# Reading a nanobody interface on a putative pre-16S rRNA nuclease

The starting design is a nanobody modeled against a putative pre-16S rRNA nuclease from Bacteroidota, possibly a single domain of it.

Target: MGRIMAIDYGLKRVGLSVTDPLQIIASPLTTVAANDTLTFLQTYVKKENVEAFVVGYPTDIKDKNTPIIVAISQFIELLQRNFPDQQIFQHDERYTSKLAAASLVEGGFKKKDRRNKENLDKLSATIILQSFLSSYKRHYI

Starting design: EVQLVESGGGLVQAGESLRLSCAASGSISSDSGWGWYRQPPGKQREGVAAIISPDLIRYAESVKGRFAISKANAKNTVYLQMNSLRPEDTAVYYCKVGVLFGSYWGQGTQVTVSS

Numbering runs sequentially along each chain, not by an antibody scheme. The nanobody's framework Y37 hydrogen-bonds to target D20. In CDR2, A50 meets target L22 and I24, I52 meets I24 and L133, and R58 meets M1, I24 and I141. In CDR3, K96 lies against target I25, L100 against S103, L123, T126 and I127, and F101 against G107 and F109.

All structures and binding effects here are computed, and none has been tested experimentally. Each candidate edits the nanobody and is compared with the working design, the best so far.

## The three binding loops

Q: What do R58F and L100S do together?

A: The candidate is predicted to bind far more weakly and has no reliable pose. R58 loses its charge beside target M1, I24 and I141, while serine offers little to the largely nonpolar patch under L100. Either could be responsible.

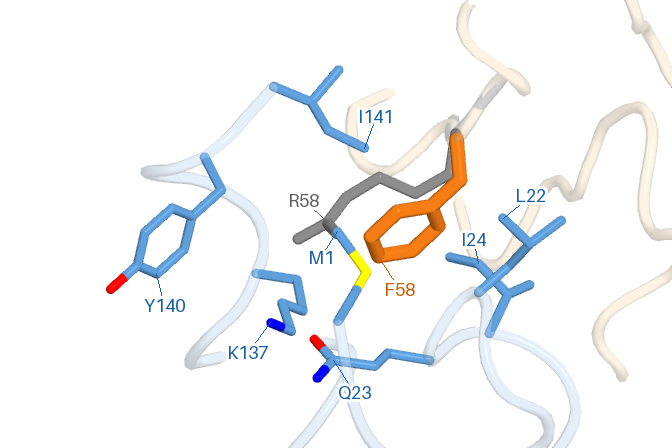
R58F overlaid on the earlier pose near target M1, I24 and I141, with the old side chain gray, the new orange and target residues blue. Here and below, any dashes link polar atoms that lie close in one sampled model; the text counts only contacts that most of the models share.

Q: How does W34M in CDR1 fare?

A: It is computed to be strongly favorable and enters the working design. Tryptophan only brushes target I24 and I25, and methionine brushes just I25, but binder A50 now reaches I25 too. The slimmer, flexible side chain may let this face settle closer.

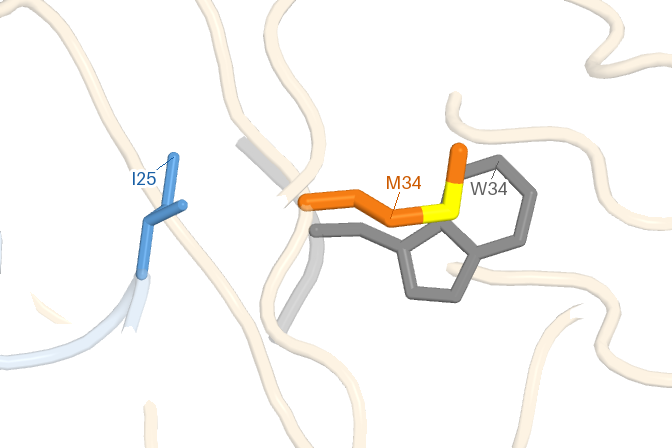
W34M beside target I25.

Q: What follows from G33R with A50D?

A: The pair is expected to hurt greatly, and its placement is uncertain. G33 grazes target I24 and I25, and A50 sits against L22, I24 and I25. Both edits bring bulk and charge to a hydrophobic loop, probably a poor match.

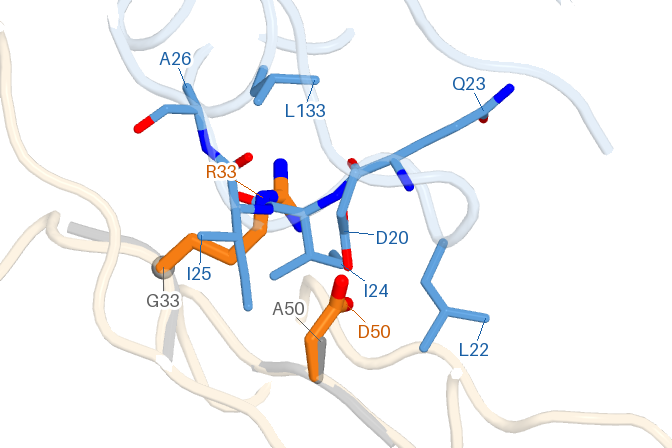
G33R and A50D overlaid on the earlier pose near target L22, I24 and I25.

Q: What about Y59K with G98Q?

A: The calculation strongly disfavors them and finds no dependable arrangement. Y59 skims target L22, while G98 skims I25, A26, S27 and Q130. Glutamine may not fit where glycine does, though losing the tyrosine could also matter.

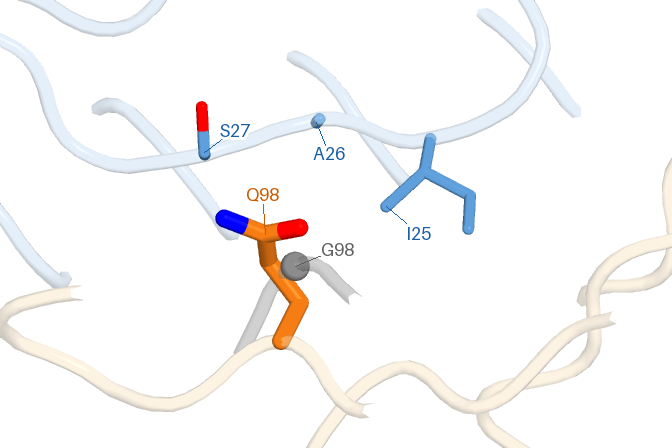
G98Q near target I25, A26 and S27.

## CDR2 and the surface around target I24

Q: How does I52L compare?

A: It is predicted to bind more weakly. Both side chains rest on target I24 and L133, so the contacts do not explain the loss. Isoleucine's branch close to the backbone may fit the site better.

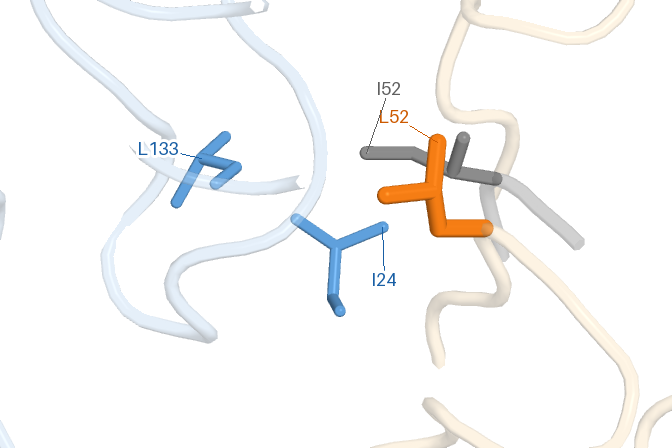
I52L with target I24 and L133.

Q: What happens with R58G and G98Y?

A: They are computed to be highly unfavorable, with no trustworthy pose. In the working design, R58 covers target M1, L22 and I24, despite the like charge of R138 nearby. Glycine removes that cover, while tyrosine may crowd the target strand at A26 and S27.

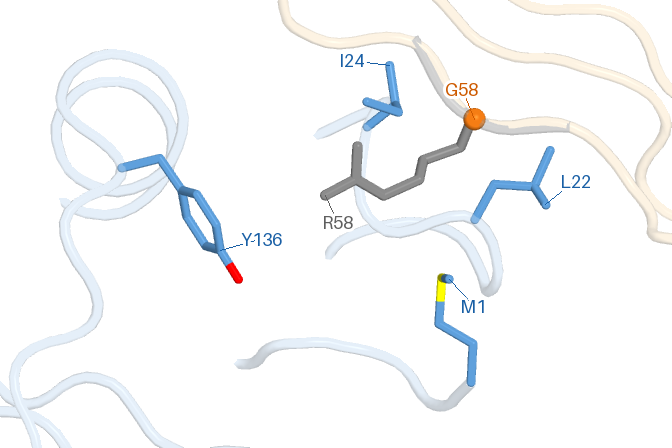
R58G overlaid on the earlier pose near target M1, L22 and I24.

Q: And R58W alone?

A: Much weaker binding is predicted, and the model cannot place the nanobody reliably. This isolates position 58. Arginine's long, flexible stem may follow target M1, L22 and I24 in a way a rigid ring cannot.

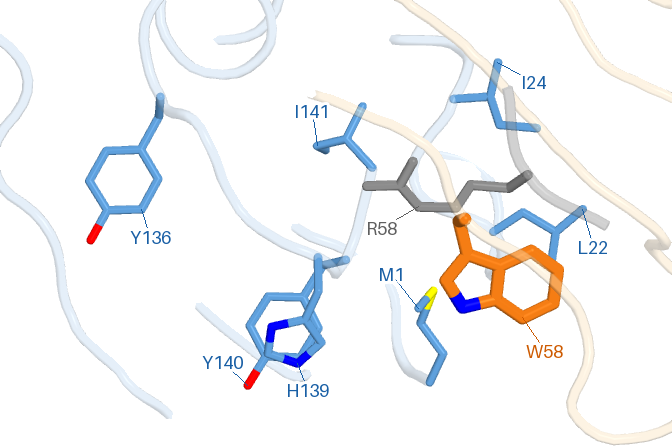
R58W near target M1, L22, I24 and Y140.

Q: What do I52V and S103T bring?

A: They are expected to hurt substantially. The shorter valine loses target L133 and only grazes I24, while binder position 103 brushes target S27 either way. Binder L100 also loses target L123. Poorer hydrophobic packing is a plausible cause, though the edits are not separated.

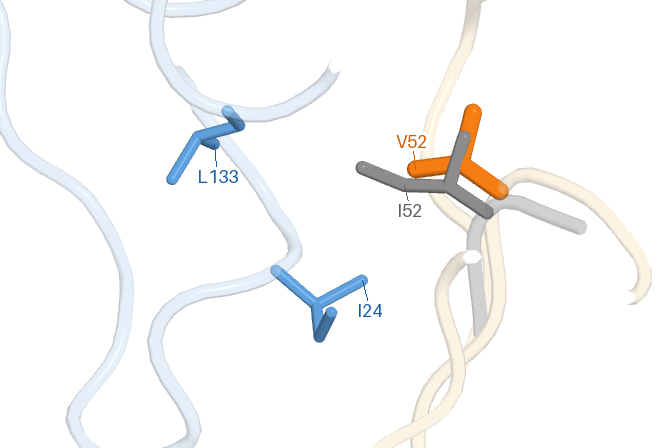
I52V with target I24 and L133.

## CDR3 and the edges of the site

Q: How do I57T and V99T fare?

A: The calculation favors them, and both join the working design. Position 57 still skims target I24, and position 99 still skims A26, S27, P28 and T126, so contacts do not explain the gain. Threonine keeps a branched shape and adds a hydroxyl, which may suit partly exposed positions.

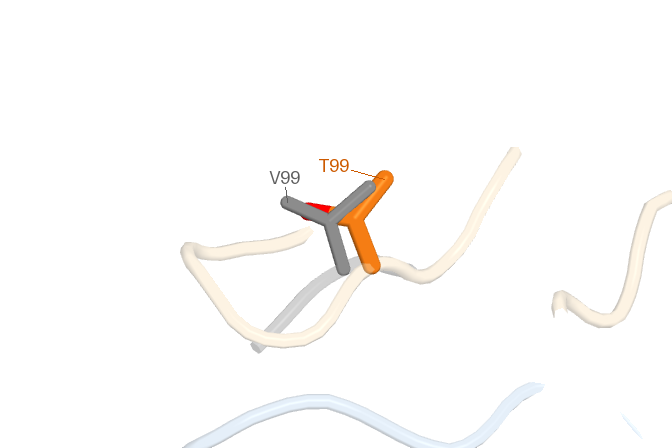
V99T, with no target residue close enough to draw.

Q: What does I28V in CDR1 change?

A: Predicted binding is essentially unchanged, and I28 stays. Neither side chain makes steady contact with the target, which probably explains why trimming it matters little.

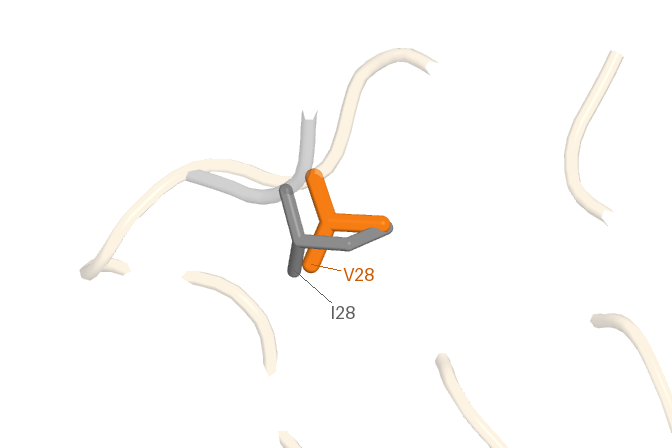
I28V, with no target residue close enough to draw.

Q: What about S32Y with G33N?

A: The pair is computed to be very unfavorable, leaving the pose unresolved. S32 lightly touches target Q130, and G33 lightly touches I24 and I25. Larger side chains may crowd this approach, or the loop may need glycine's backbone freedom.

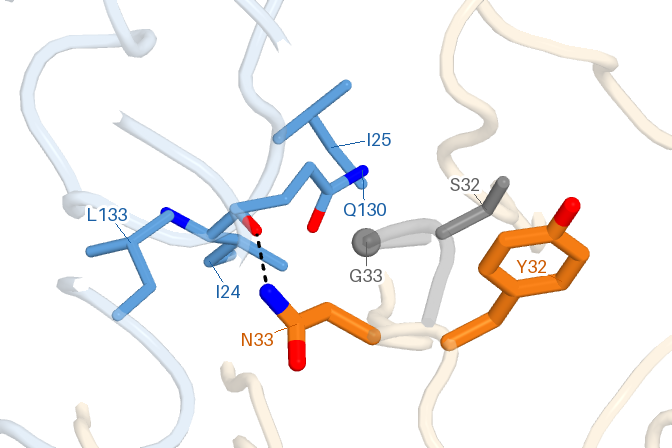
S32Y and G33N near target I24, I25 and Q130.

Q: How do T57M and T99W compare?

A: They are predicted to bind far more weakly, although binder R58 gains a hydrogen bond to target Q23. Methionine still only grazes target I24, and tryptophan brushes A26, S27 and P28 but loses T126. The added nonpolar bulk apparently finds no pocket to fill.

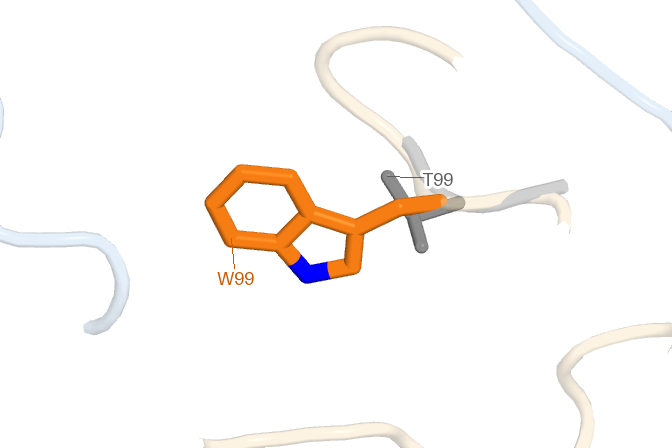
T99W, with no target residue close enough to draw.

Q: What does L100K do?

A: It is strongly disfavored by the calculation, and no reliable pose emerges. Leucine nestles against helical target residues L123, T126 and I127. Lysine would put a charge on that largely nonpolar surface, probably at the cost of shedding water.

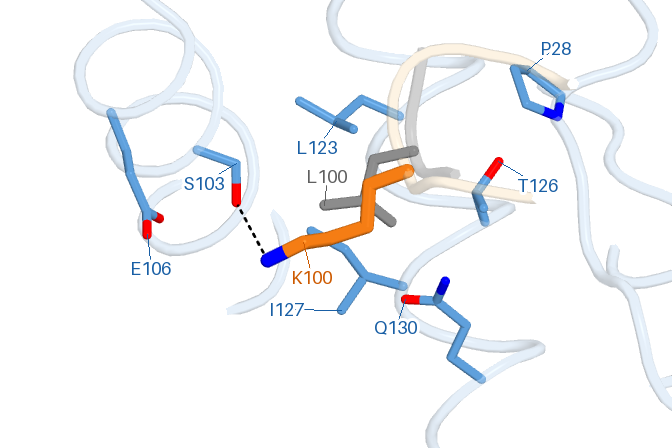
L100K near target L123, T126 and I127.

## CDR1 and its neighbors

Q: What comes of S32D with S103L?

A: They are expected to help, and the working design takes both. D32 turns a light touch on target Q130 into a hydrogen bond, as suits a carboxylate facing an amide. Binder L103 sits firmly against target S27, which serine only brushed. Binder L56 loses its contact with target I24, but either gain may outweigh that.

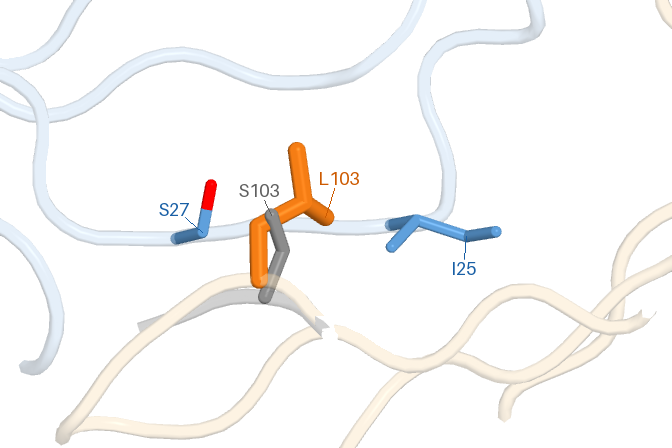
S103L near target I25 and S27.

Q: What about D32Y with G35Y?

A: Binding is predicted to be much weaker, with an uncertain pose. The edits remove the aspartate that bonds to target Q130 and put a ring where G35 skims target I25. Both the lost bond and crowding could contribute.

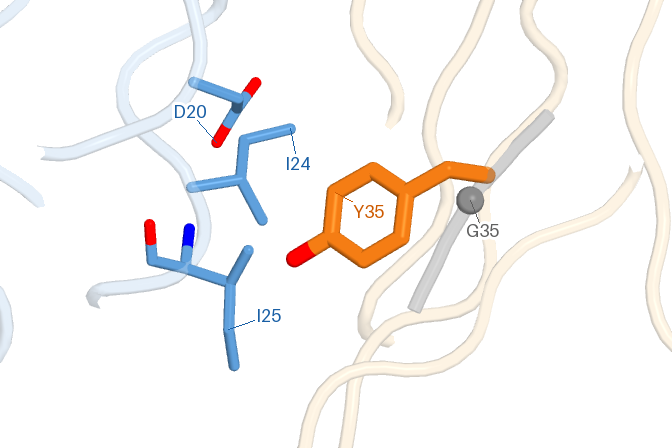
G35Y near target D20, I24 and I25.

Q: How do M34W and T99V fare?

A: Restoring these starting residues is computed to be strongly unfavorable, and the placement becomes unreliable. M34 brushes target I25, and T99 brushes A26, S27, P28 and T126. These light contacts explain little, but the result agrees with the earlier preference for methionine at 34.

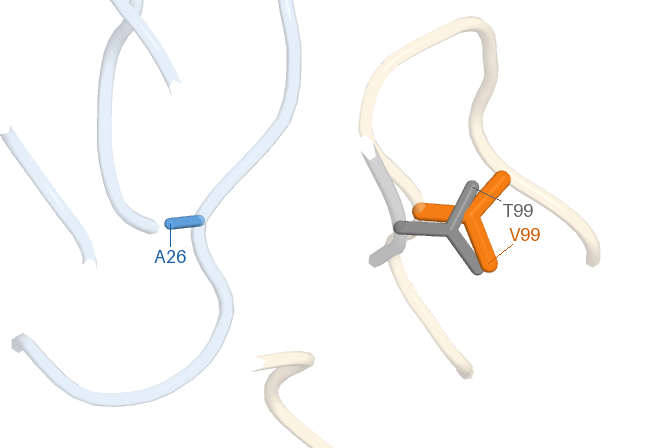
T99V overlaid on the earlier pose near target A26.

Q: What follows from D32H with G33Y?

A: They are expected to hurt badly, and no pose is dependable. Histidine replaces the carboxylate bonded to target Q130, while tyrosine may be too large for G33's place beside target I24 and I25.

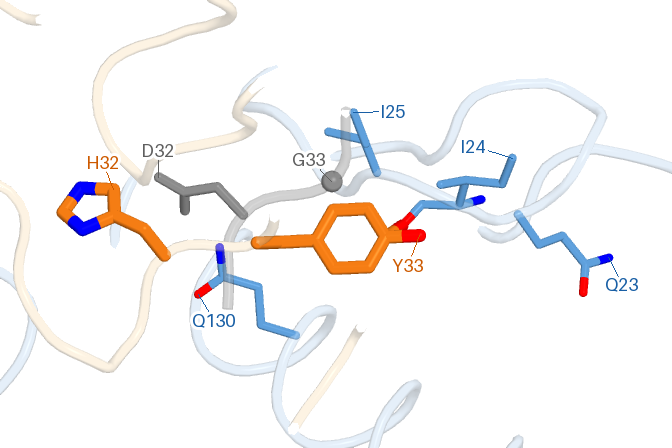
D32H and G33Y near target I24, I25 and Q130.

Q: What do G33R and K96S do?

A: The calculation heavily disfavors them and cannot settle the pose. Serine is probably too short to replace K96's stem against target I25, and arginine may crowd target I24 and I25. Every G33 replacement is paired with another edit, so its own cost remains unknown.

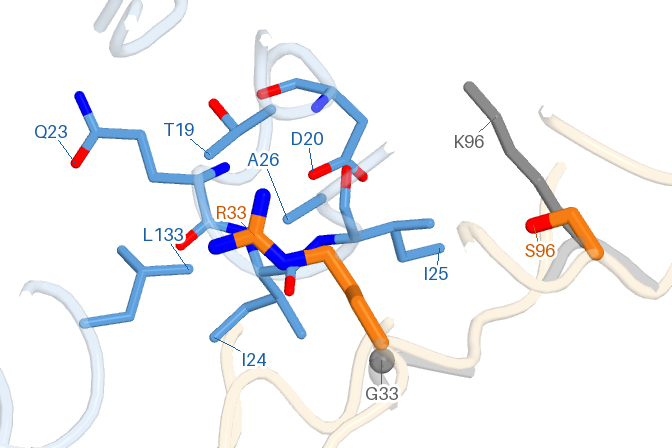
G33R and K96S overlaid on the earlier pose near target I24 and I25.

## The whole interface

The best design carries S32D, W34M, I57T, V99T and S103L. It has a confidently modeled interface and is predicted to bind far more tightly than the start.

Final design: EVQLVESGGGLVQAGESLRLSCAASGSISSDDGMGWYRQPPGKQREGVAAIISPDLTRYAESVKGRFAISKANAKNTVYLQMNSLRPEDTAVYYCKVGTLFGLYWGQGTQVTVSS

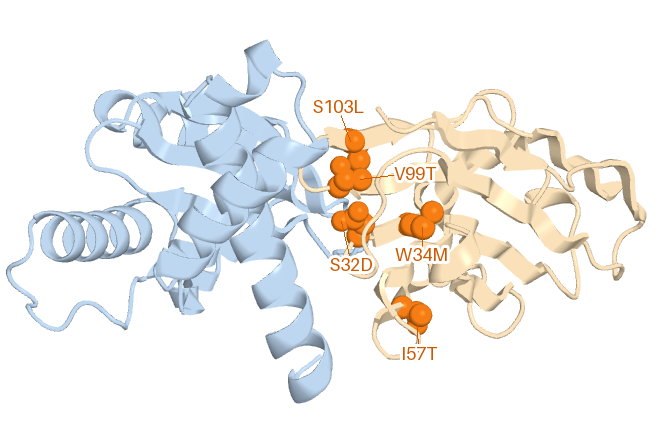
The final complex, with the target pale blue, the nanobody pale orange and changed side chains as orange spheres.

The predictions favor a close nonpolar fit over target L22, I24 and I25, supplied by the binder's small A50, branched I52 and the long stems of R58 and K96. On the target helices, I52 reaches L133, L56 meets K137, L100 covers L123, T126 and I127, and F101 meets L123. Hydrogen bonds run from binder Y37 to target D20 and from binder D32 to target Q130.

Methionine is favored over tryptophan at binder position 34. Threonines at 57 and 99 are favored as a pair, as are D32 and L103, the latter resting on target S27.

The predictions argue against tryptophan at 58, lysine at 100 and even leucine at 52. Paired edits suggest, less directly, keeping glycine at 33, 35 and 98, and avoiding charge at 50, rings at 32 and extra bulk at 57 and 99.